# Substitutions in a minibinder against the doublecortin domain of human doublecortin domain-containing protein 2

Target domain: CTIFLIANGDLINPASRLLIPRKTLNQWDHVLQMVTEKITLRSGAVHRLYTLEGKLVESGAELENGQFYVAVGRDKFKKLPYS

Starting minibinder, 94 residues: SLERRLVRRLREFYRRNRGNRRNFLRNLARAVRELRREARRDRSLSDEEKEIAQFFLMQLLFYFRRQRGRVRSEREFLRAVREQYRRAARAVRQ

Folding the sequences together gives this model.
Amino acid sequence: CTIFLIANGDLINPASRLLIPRKTLNQWDHVLQMVTEKITLRSGAVHRLYTLEGKLVESGAELENGQFYVAVGRDKFKKLPYS
Amino acid sequence: SLERRLVRRLREFYRRNRGNRRNFLRNLARAVRELRREARRDRSLSDEEKEIAQFFLMQLLFYFRRQRGRVRSEREFLRAVREQYRRAARAVRQ
Repeated sequence: CTIFLIANGDLINPASRLLIPRKTLNQWDHVLQMVTEKITLRSGAVHRLYTLEGKLVESGAELENGQFYVAVGRDKFKKLPYS
Repeated sequence: SLERRLVRRLREFYRRNRGNRRNFLRNLARAVRELRREARRDRSLSDEEKEIAQFFLMQLLFYFRRQRGRVRSEREFLRAVREQYRRAARAVRQ
């Protein structure tokens, strides 16, 4: 599964592309660790993923190939016109 | 081709928005949303082509945000469009 990542609150820097192995999708903590290694947040580790519209993503089963997600650390999701 | 189709649509966008510095980025964001929706629904596009379209269009929007919507000519605009497409296509294919 390939996803595109935007840092929370960032309307400027380009999205990062991340390939998530199928076996890893069943281990949400491992997915978040892969995201953390791929995208740098001022707040540190990525704790949550949201859709561009602000819907919390809680599992790998909810991830769709080729879709964009906002990576969020300890701070709140910032509702912005990412698209 | 996908590239040629998107370049044509974005050239038309530029021509409609020539001289509209105040709304250029807002109108570009709207055009990008529309084109991304069209690509998602287009049965003639392969999964790879759909991925390229999604990535390219968002990267293009972010590129022009970094430029603060500054573009001096159609030629300059289309050069940026083609460059961002090439980068997106390469990234998806690798």

The target site combines strand residues, including Phe4, Ile6, Arg17 and Phe68, with loops spanning Asp10 to Ala15 and Pro81 to Ser83. The binder meets it mainly through helix 3. Below, residues belong to the binder unless assigned to the target. All structures and outcomes here come from prediction, not from measurement.

## 1. R26A, Q59N, F64L

With R26A in helix 2 and Q59N and F64L in helix 3, the variant ranks about level with the start, which is kept. Asn59 preserves Gln59's hydrogen bond to the backbone of target Ala15 but loses contact with target Pro14. Positions 26 and 64 make no lasting contact.

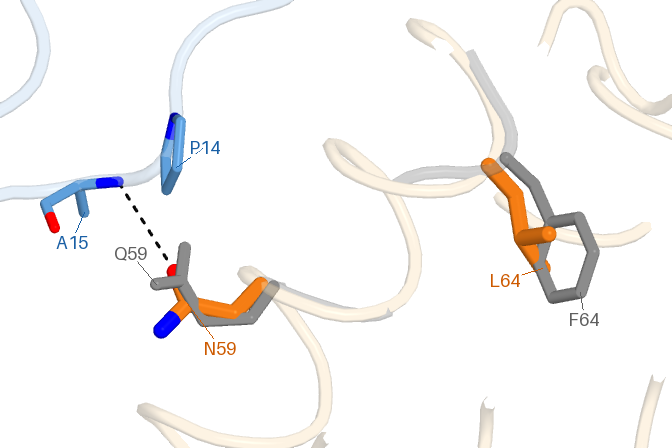
Q59N and F64L with target Pro14 and Ala15; old side chains are gray, new ones orange and target residues blue. Throughout, dashed lines are the polar contacts of just the one model drawn; the discussion ignores those that don't recur across predictions.

## 2. F55L, Q59N

Pairing F55L with Q59N in helix 3 greatly improves the modelled interface, giving a new running best. Leu55 retains Phe55's contacts with target Phe4 and Ala15, Asn59 retains Gln59's, and Gln54 now reaches target Phe68. Smaller side chains may let the helix settle closer, although neither substitution is tested alone.

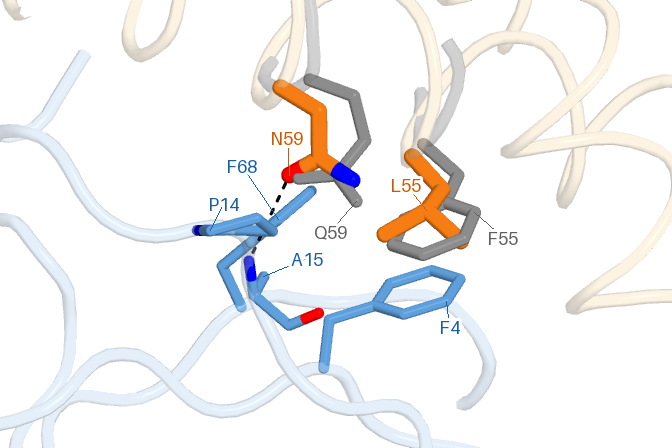
F55L and Q59N with target Phe4, Pro14, Ala15 and Phe68.

## 3. E83R, A91E

E83R and A91E, both in helix 4, leave the ranking essentially unchanged and are not adopted. Ala91 only grazes target Arg17, whereas Glu91 lies against it and hydrogen-bonds to its backbone. Lost contacts with target Leu11, Asn13 and Phe68 may offset this. Position 83 stays outside the interface.

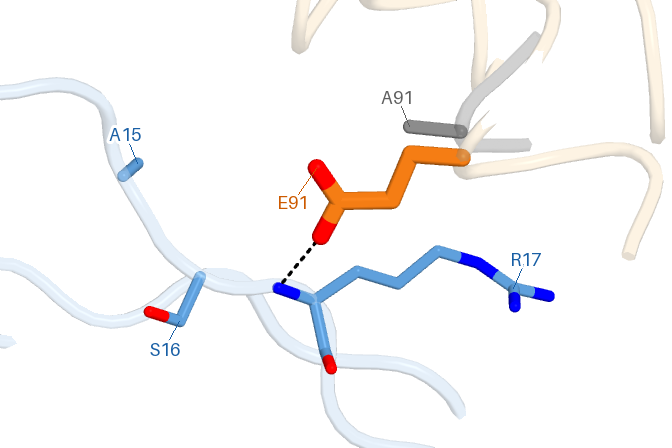
A91E with target Ala15, Ser16 and Arg17.

## 4. A31E, L55W

A31E in helix 2 and L55W in helix 3 are predicted to destabilize the complex severely. Position 31 does not engage the target. Trp55 keeps target Phe4 but trades target Ala15 for Arg17, and Asn59 loses its packing and hydrogen bond. The bulky indole may push the helix off the target loop.

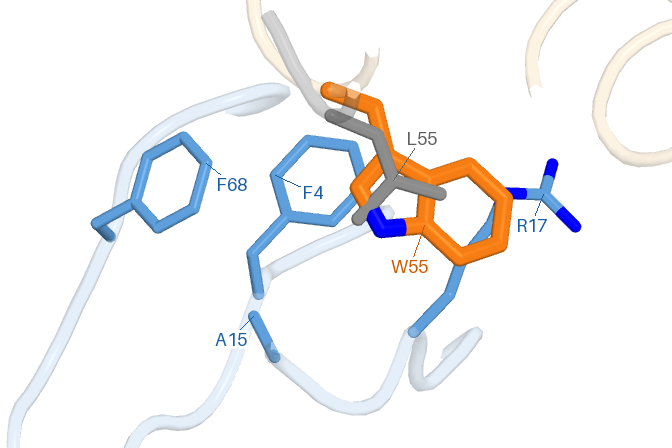
L55W with target Phe4, Ala15, Arg17 and Phe68.

## 5. Q54V, N59W, V92E

Combining Q54V and N59W in helix 3 with V92E in helix 4 makes binding far less likely, by the model. Previously, Gln54 met target Phe68, Asn59 bonded to target Ala15 and Val92 brushed target Arg17. Tryptophan may crowd the loop, but the new placement is too uncertain to interpret.

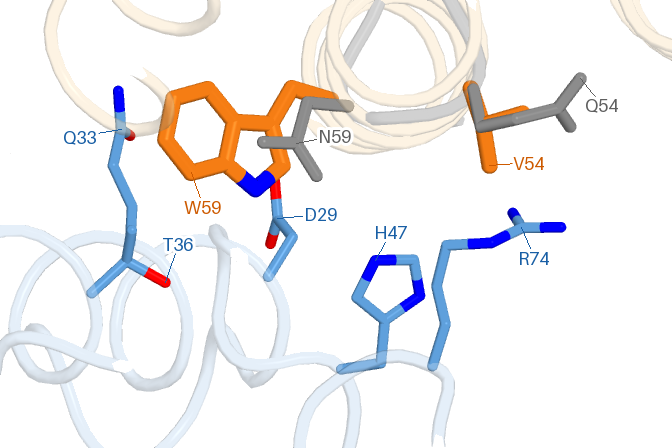
N59W and Q54V, with the old binder laid onto the new pose, and target Asp29, Gln33, Thr36, His47 and Arg74.

## 6. R30A, D47Q, A91E

R30A, D47Q and A91E, in helices 2, 3 and 4 respectively, rank slightly better and are carried forward. Glu91 again engages target Arg17, a suitable partner for an acidic residue. Gln47 newly skims target Asn65, while position 30 remains out of contact. No single substitution can be credited.

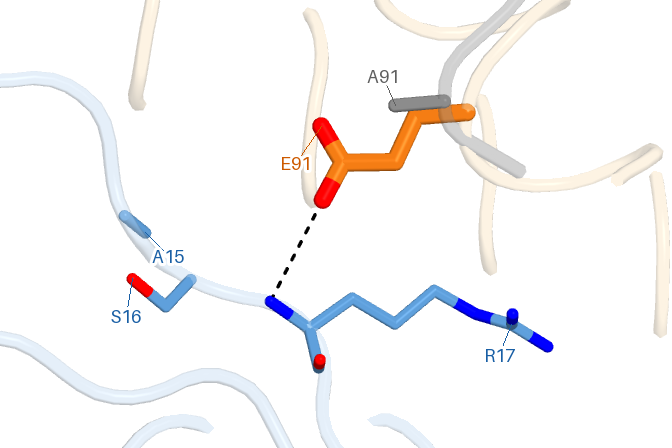
A91E with target Ala15, Ser16 and Arg17.

## 7. R26E, L60A, Y63A

R26E in helix 2, with L60A and Y63A in helix 3, is predicted to stabilize the complex, and this variant becomes the running best. None of the replaced residues contacts the target consistently, and Ala63 adds only a glancing touch on target Ile12. The contacts do not explain the gain.

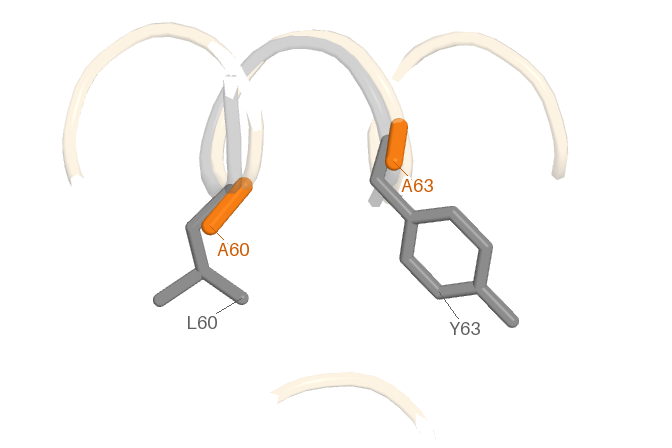
Y63A and L60A, with no target residue near enough to draw.

## 8. L55W, E91I

With L55W in helix 3 and E91I in helix 4, the modelled interface deteriorates sharply. Trp55 adds contact with target Phe68 and a backbone bond to target Ala15, but Ile91 largely releases target Arg17, and Phe62 loses target Tyr82. Both Trp55 variants fare poorly, suggesting excess bulk, though neither isolates it.

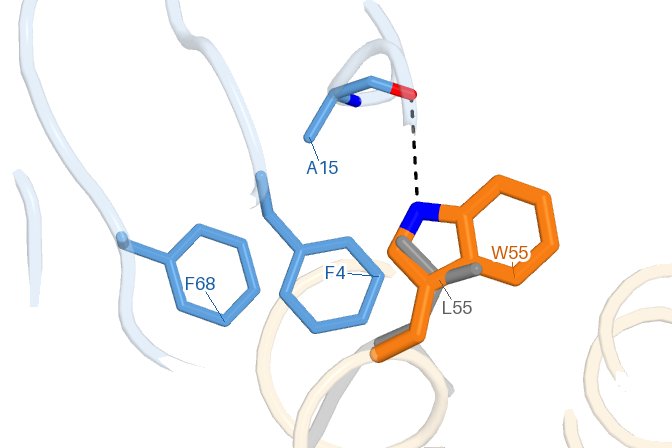
L55W with target Phe4, Ala15 and Phe68.

## 9. R33Q, M58F, L61I

The variant carrying R33Q in helix 2 and M58F and L61I in helix 3 ranks far worse. All three original residues adjoin target Ser83, with Arg33 bonding to its backbone and Met58 also covering target Phe68. No reliable arrangement emerges for the variant, so the cause remains open.

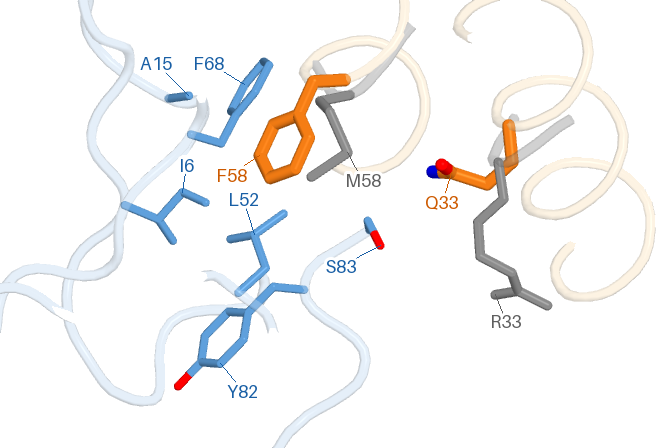
M58F and R33Q with target Ile6, Leu52, Phe68, Tyr82 and Ser83.

## 10. R5A, Q47E, Q84E

R5A, Q47E and Q84E, in helices 1, 3 and 4, leave binding about as likely, by the model, and are not retained. Glu47 grazes target Asn65 as Gln47 did, and the other two positions lie outside the interface. Glu51 gains a hydrogen bond to target Thr2, while Glu91 loses its bond to target Arg17.

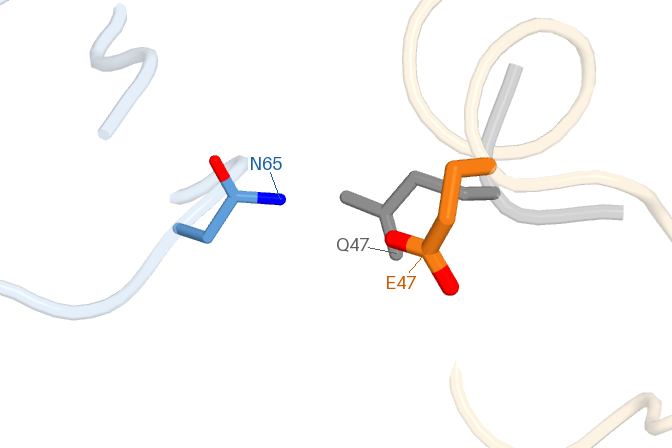
Q47E with target Asn65.

## 11. A29T, F62Y

After A29T in helix 2 and F62Y in helix 3, the ranking hardly moves, so the running best stands. Tyr62 preserves Phe62's contacts with target Ile6, Leu11, Ile12 and Tyr82, adding target Asn13 and a bond to the target Tyr82 backbone. This largely hydrophobic patch appears to accept either ring. Position 29 still just brushes target Ser83.

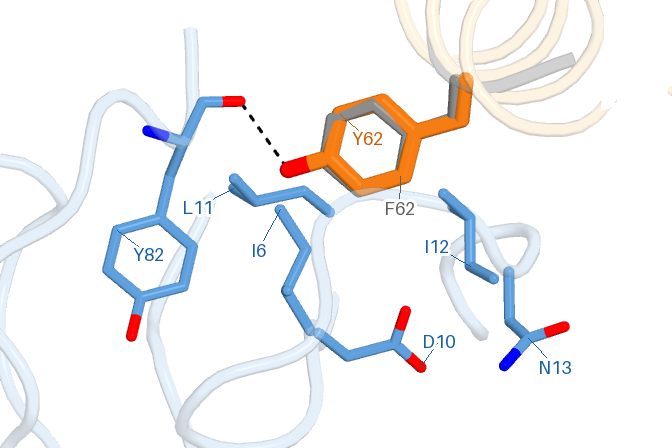
F62Y with target Ile6, Leu11, Ile12, Asn13 and Tyr82.

## 12. F62L, R65S

F62L and R65S in helix 3 are predicted to destabilize the complex strongly. Leu62 only skims the loop that Phe62 pressed against. Ser65 meets target Tyr82 but gives up Arg65's contact with target Leu11 and backbone bond to target Pro81. Arg33 and Met58 also lose target Ser83, suggesting that the shorter side chains unsettle this region.

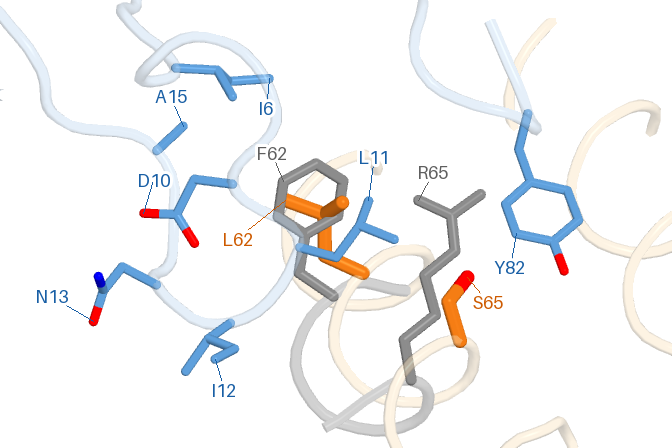
F62L and R65S with target Ile6, Leu11, Ile12, Asn13, Ala15 and Tyr82.

## 13. Q54T, F62L

Q54T with F62L, both in helix 3, ranks far worse. Thr54 sits more firmly on target Phe4 and Phe68 than Gln54 did. Leu62 contacts target Leu11 through Pro14 but misses target Ile6 and Tyr82. Both Leu62 variants lose these two partners, which suggests that reaching them takes an aromatic ring.

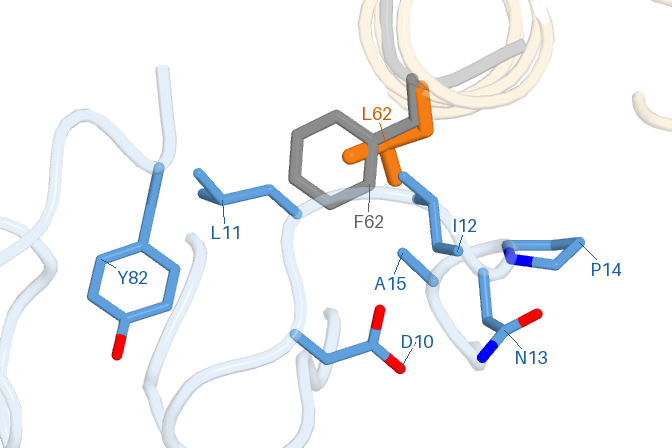
F62L with target Asp10 through Ala15 and Tyr82.

## 14. L45F, Q47D

L45F in a loop and Q47D in helix 3 leave the modelled interface about as good as before, and neither is kept. Position 45 has no persistent target contact with either side chain. Asp47 drops the faint touch on target Asn65, which therefore seems dispensable.

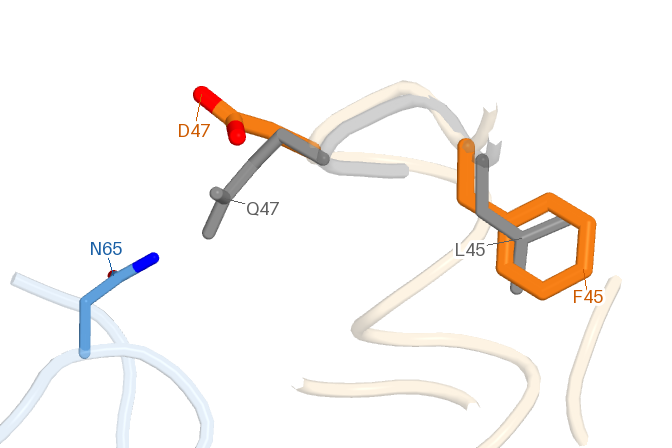
Q47D and L45F with target Asn65.

## 15. A29H, N59Y, R66S

With A29H in helix 2 and N59Y and R66S in helix 3, the design is much less likely to bind, by the model. His29 gains a hold on target Pro81 and Ser83 as Arg33 loses the latter. Tyr59 and Ser66 forfeit backbone bonds to target Ala15 and Ile12, respectively, plausibly loosening the grip on that loop.

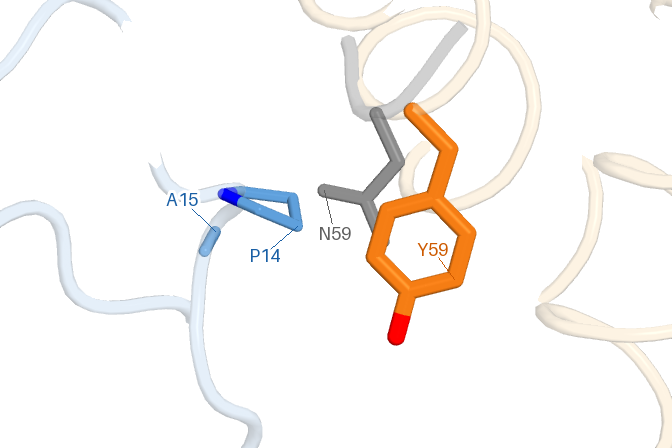
N59Y with target Pro14 and Ala15.

## 16. E51I, N59H, A63M

E51I, N59H and A63M, all in helix 3, make the modelled interface deteriorate greatly. Ile51 keeps target Phe4 but loses target Thr2 and Glu51's salt bridge with target Arg17. His59 retains Asn59's contacts, and Met63 no longer grazes target Ile12. The missing charge pair is a plausible cause, though histidine's size may also matter.

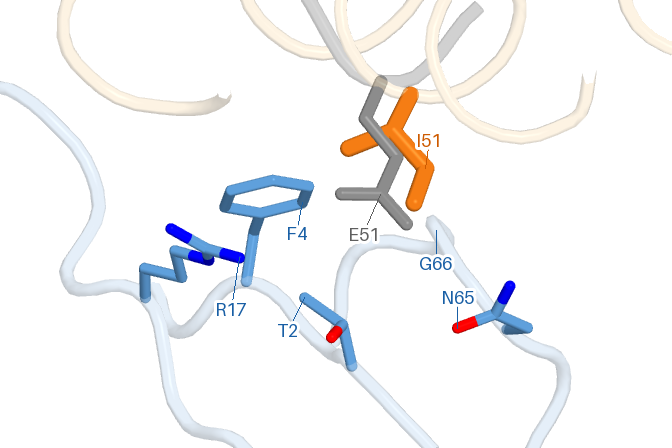
E51I with target Thr2, Phe4, Arg17, Asn65 and Gly66.

## Final design and preferences of the site

Variant 7 is the overall best: SLERRLVRRLREFYRRNRGNRRNFLENLAAAVRELRREARRDRSLSQEEKEIAQLFLMNALFAFRRQRGRVRSEREFLRAVREQYRRAAREVRQ

It carries R26E, R30A, D47Q, F55L, Q59N, L60A, Y63A and A91E, ranks far better than the start, and has a confidently predicted interface.

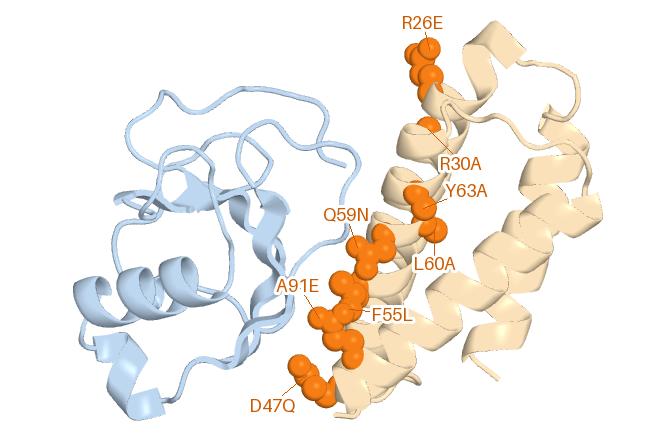
The final complex, with the target pale blue, the binder pale orange and side chains that differ from the start as orange spheres.

The predictions favor an interface carried by helix 3, with a hydrophobic center of well-matched size: Leu55 on target Phe4, Met58 on target Phe68 and Ser83, and phenylalanine or tyrosine at 62 against target Ile6, Leu11, Ile12 and Tyr82.

Around this center, they favor polar side chains that bond to the target backbone: a compact Asn59 to target Ala15, and long arginines at 33, 65 and 66 to target Ser83, Pro81 and Ile12, respectively. Glu51 pairs with target Arg17, while Glu91 appears to add little.

The changes to avoid are tryptophan at 55, aromatic residues at 59, leucine at 62, and removal of Glu51 or those arginines. Each occurs only alongside other substitutions, so these cautions are inferences from the predicted outcomes.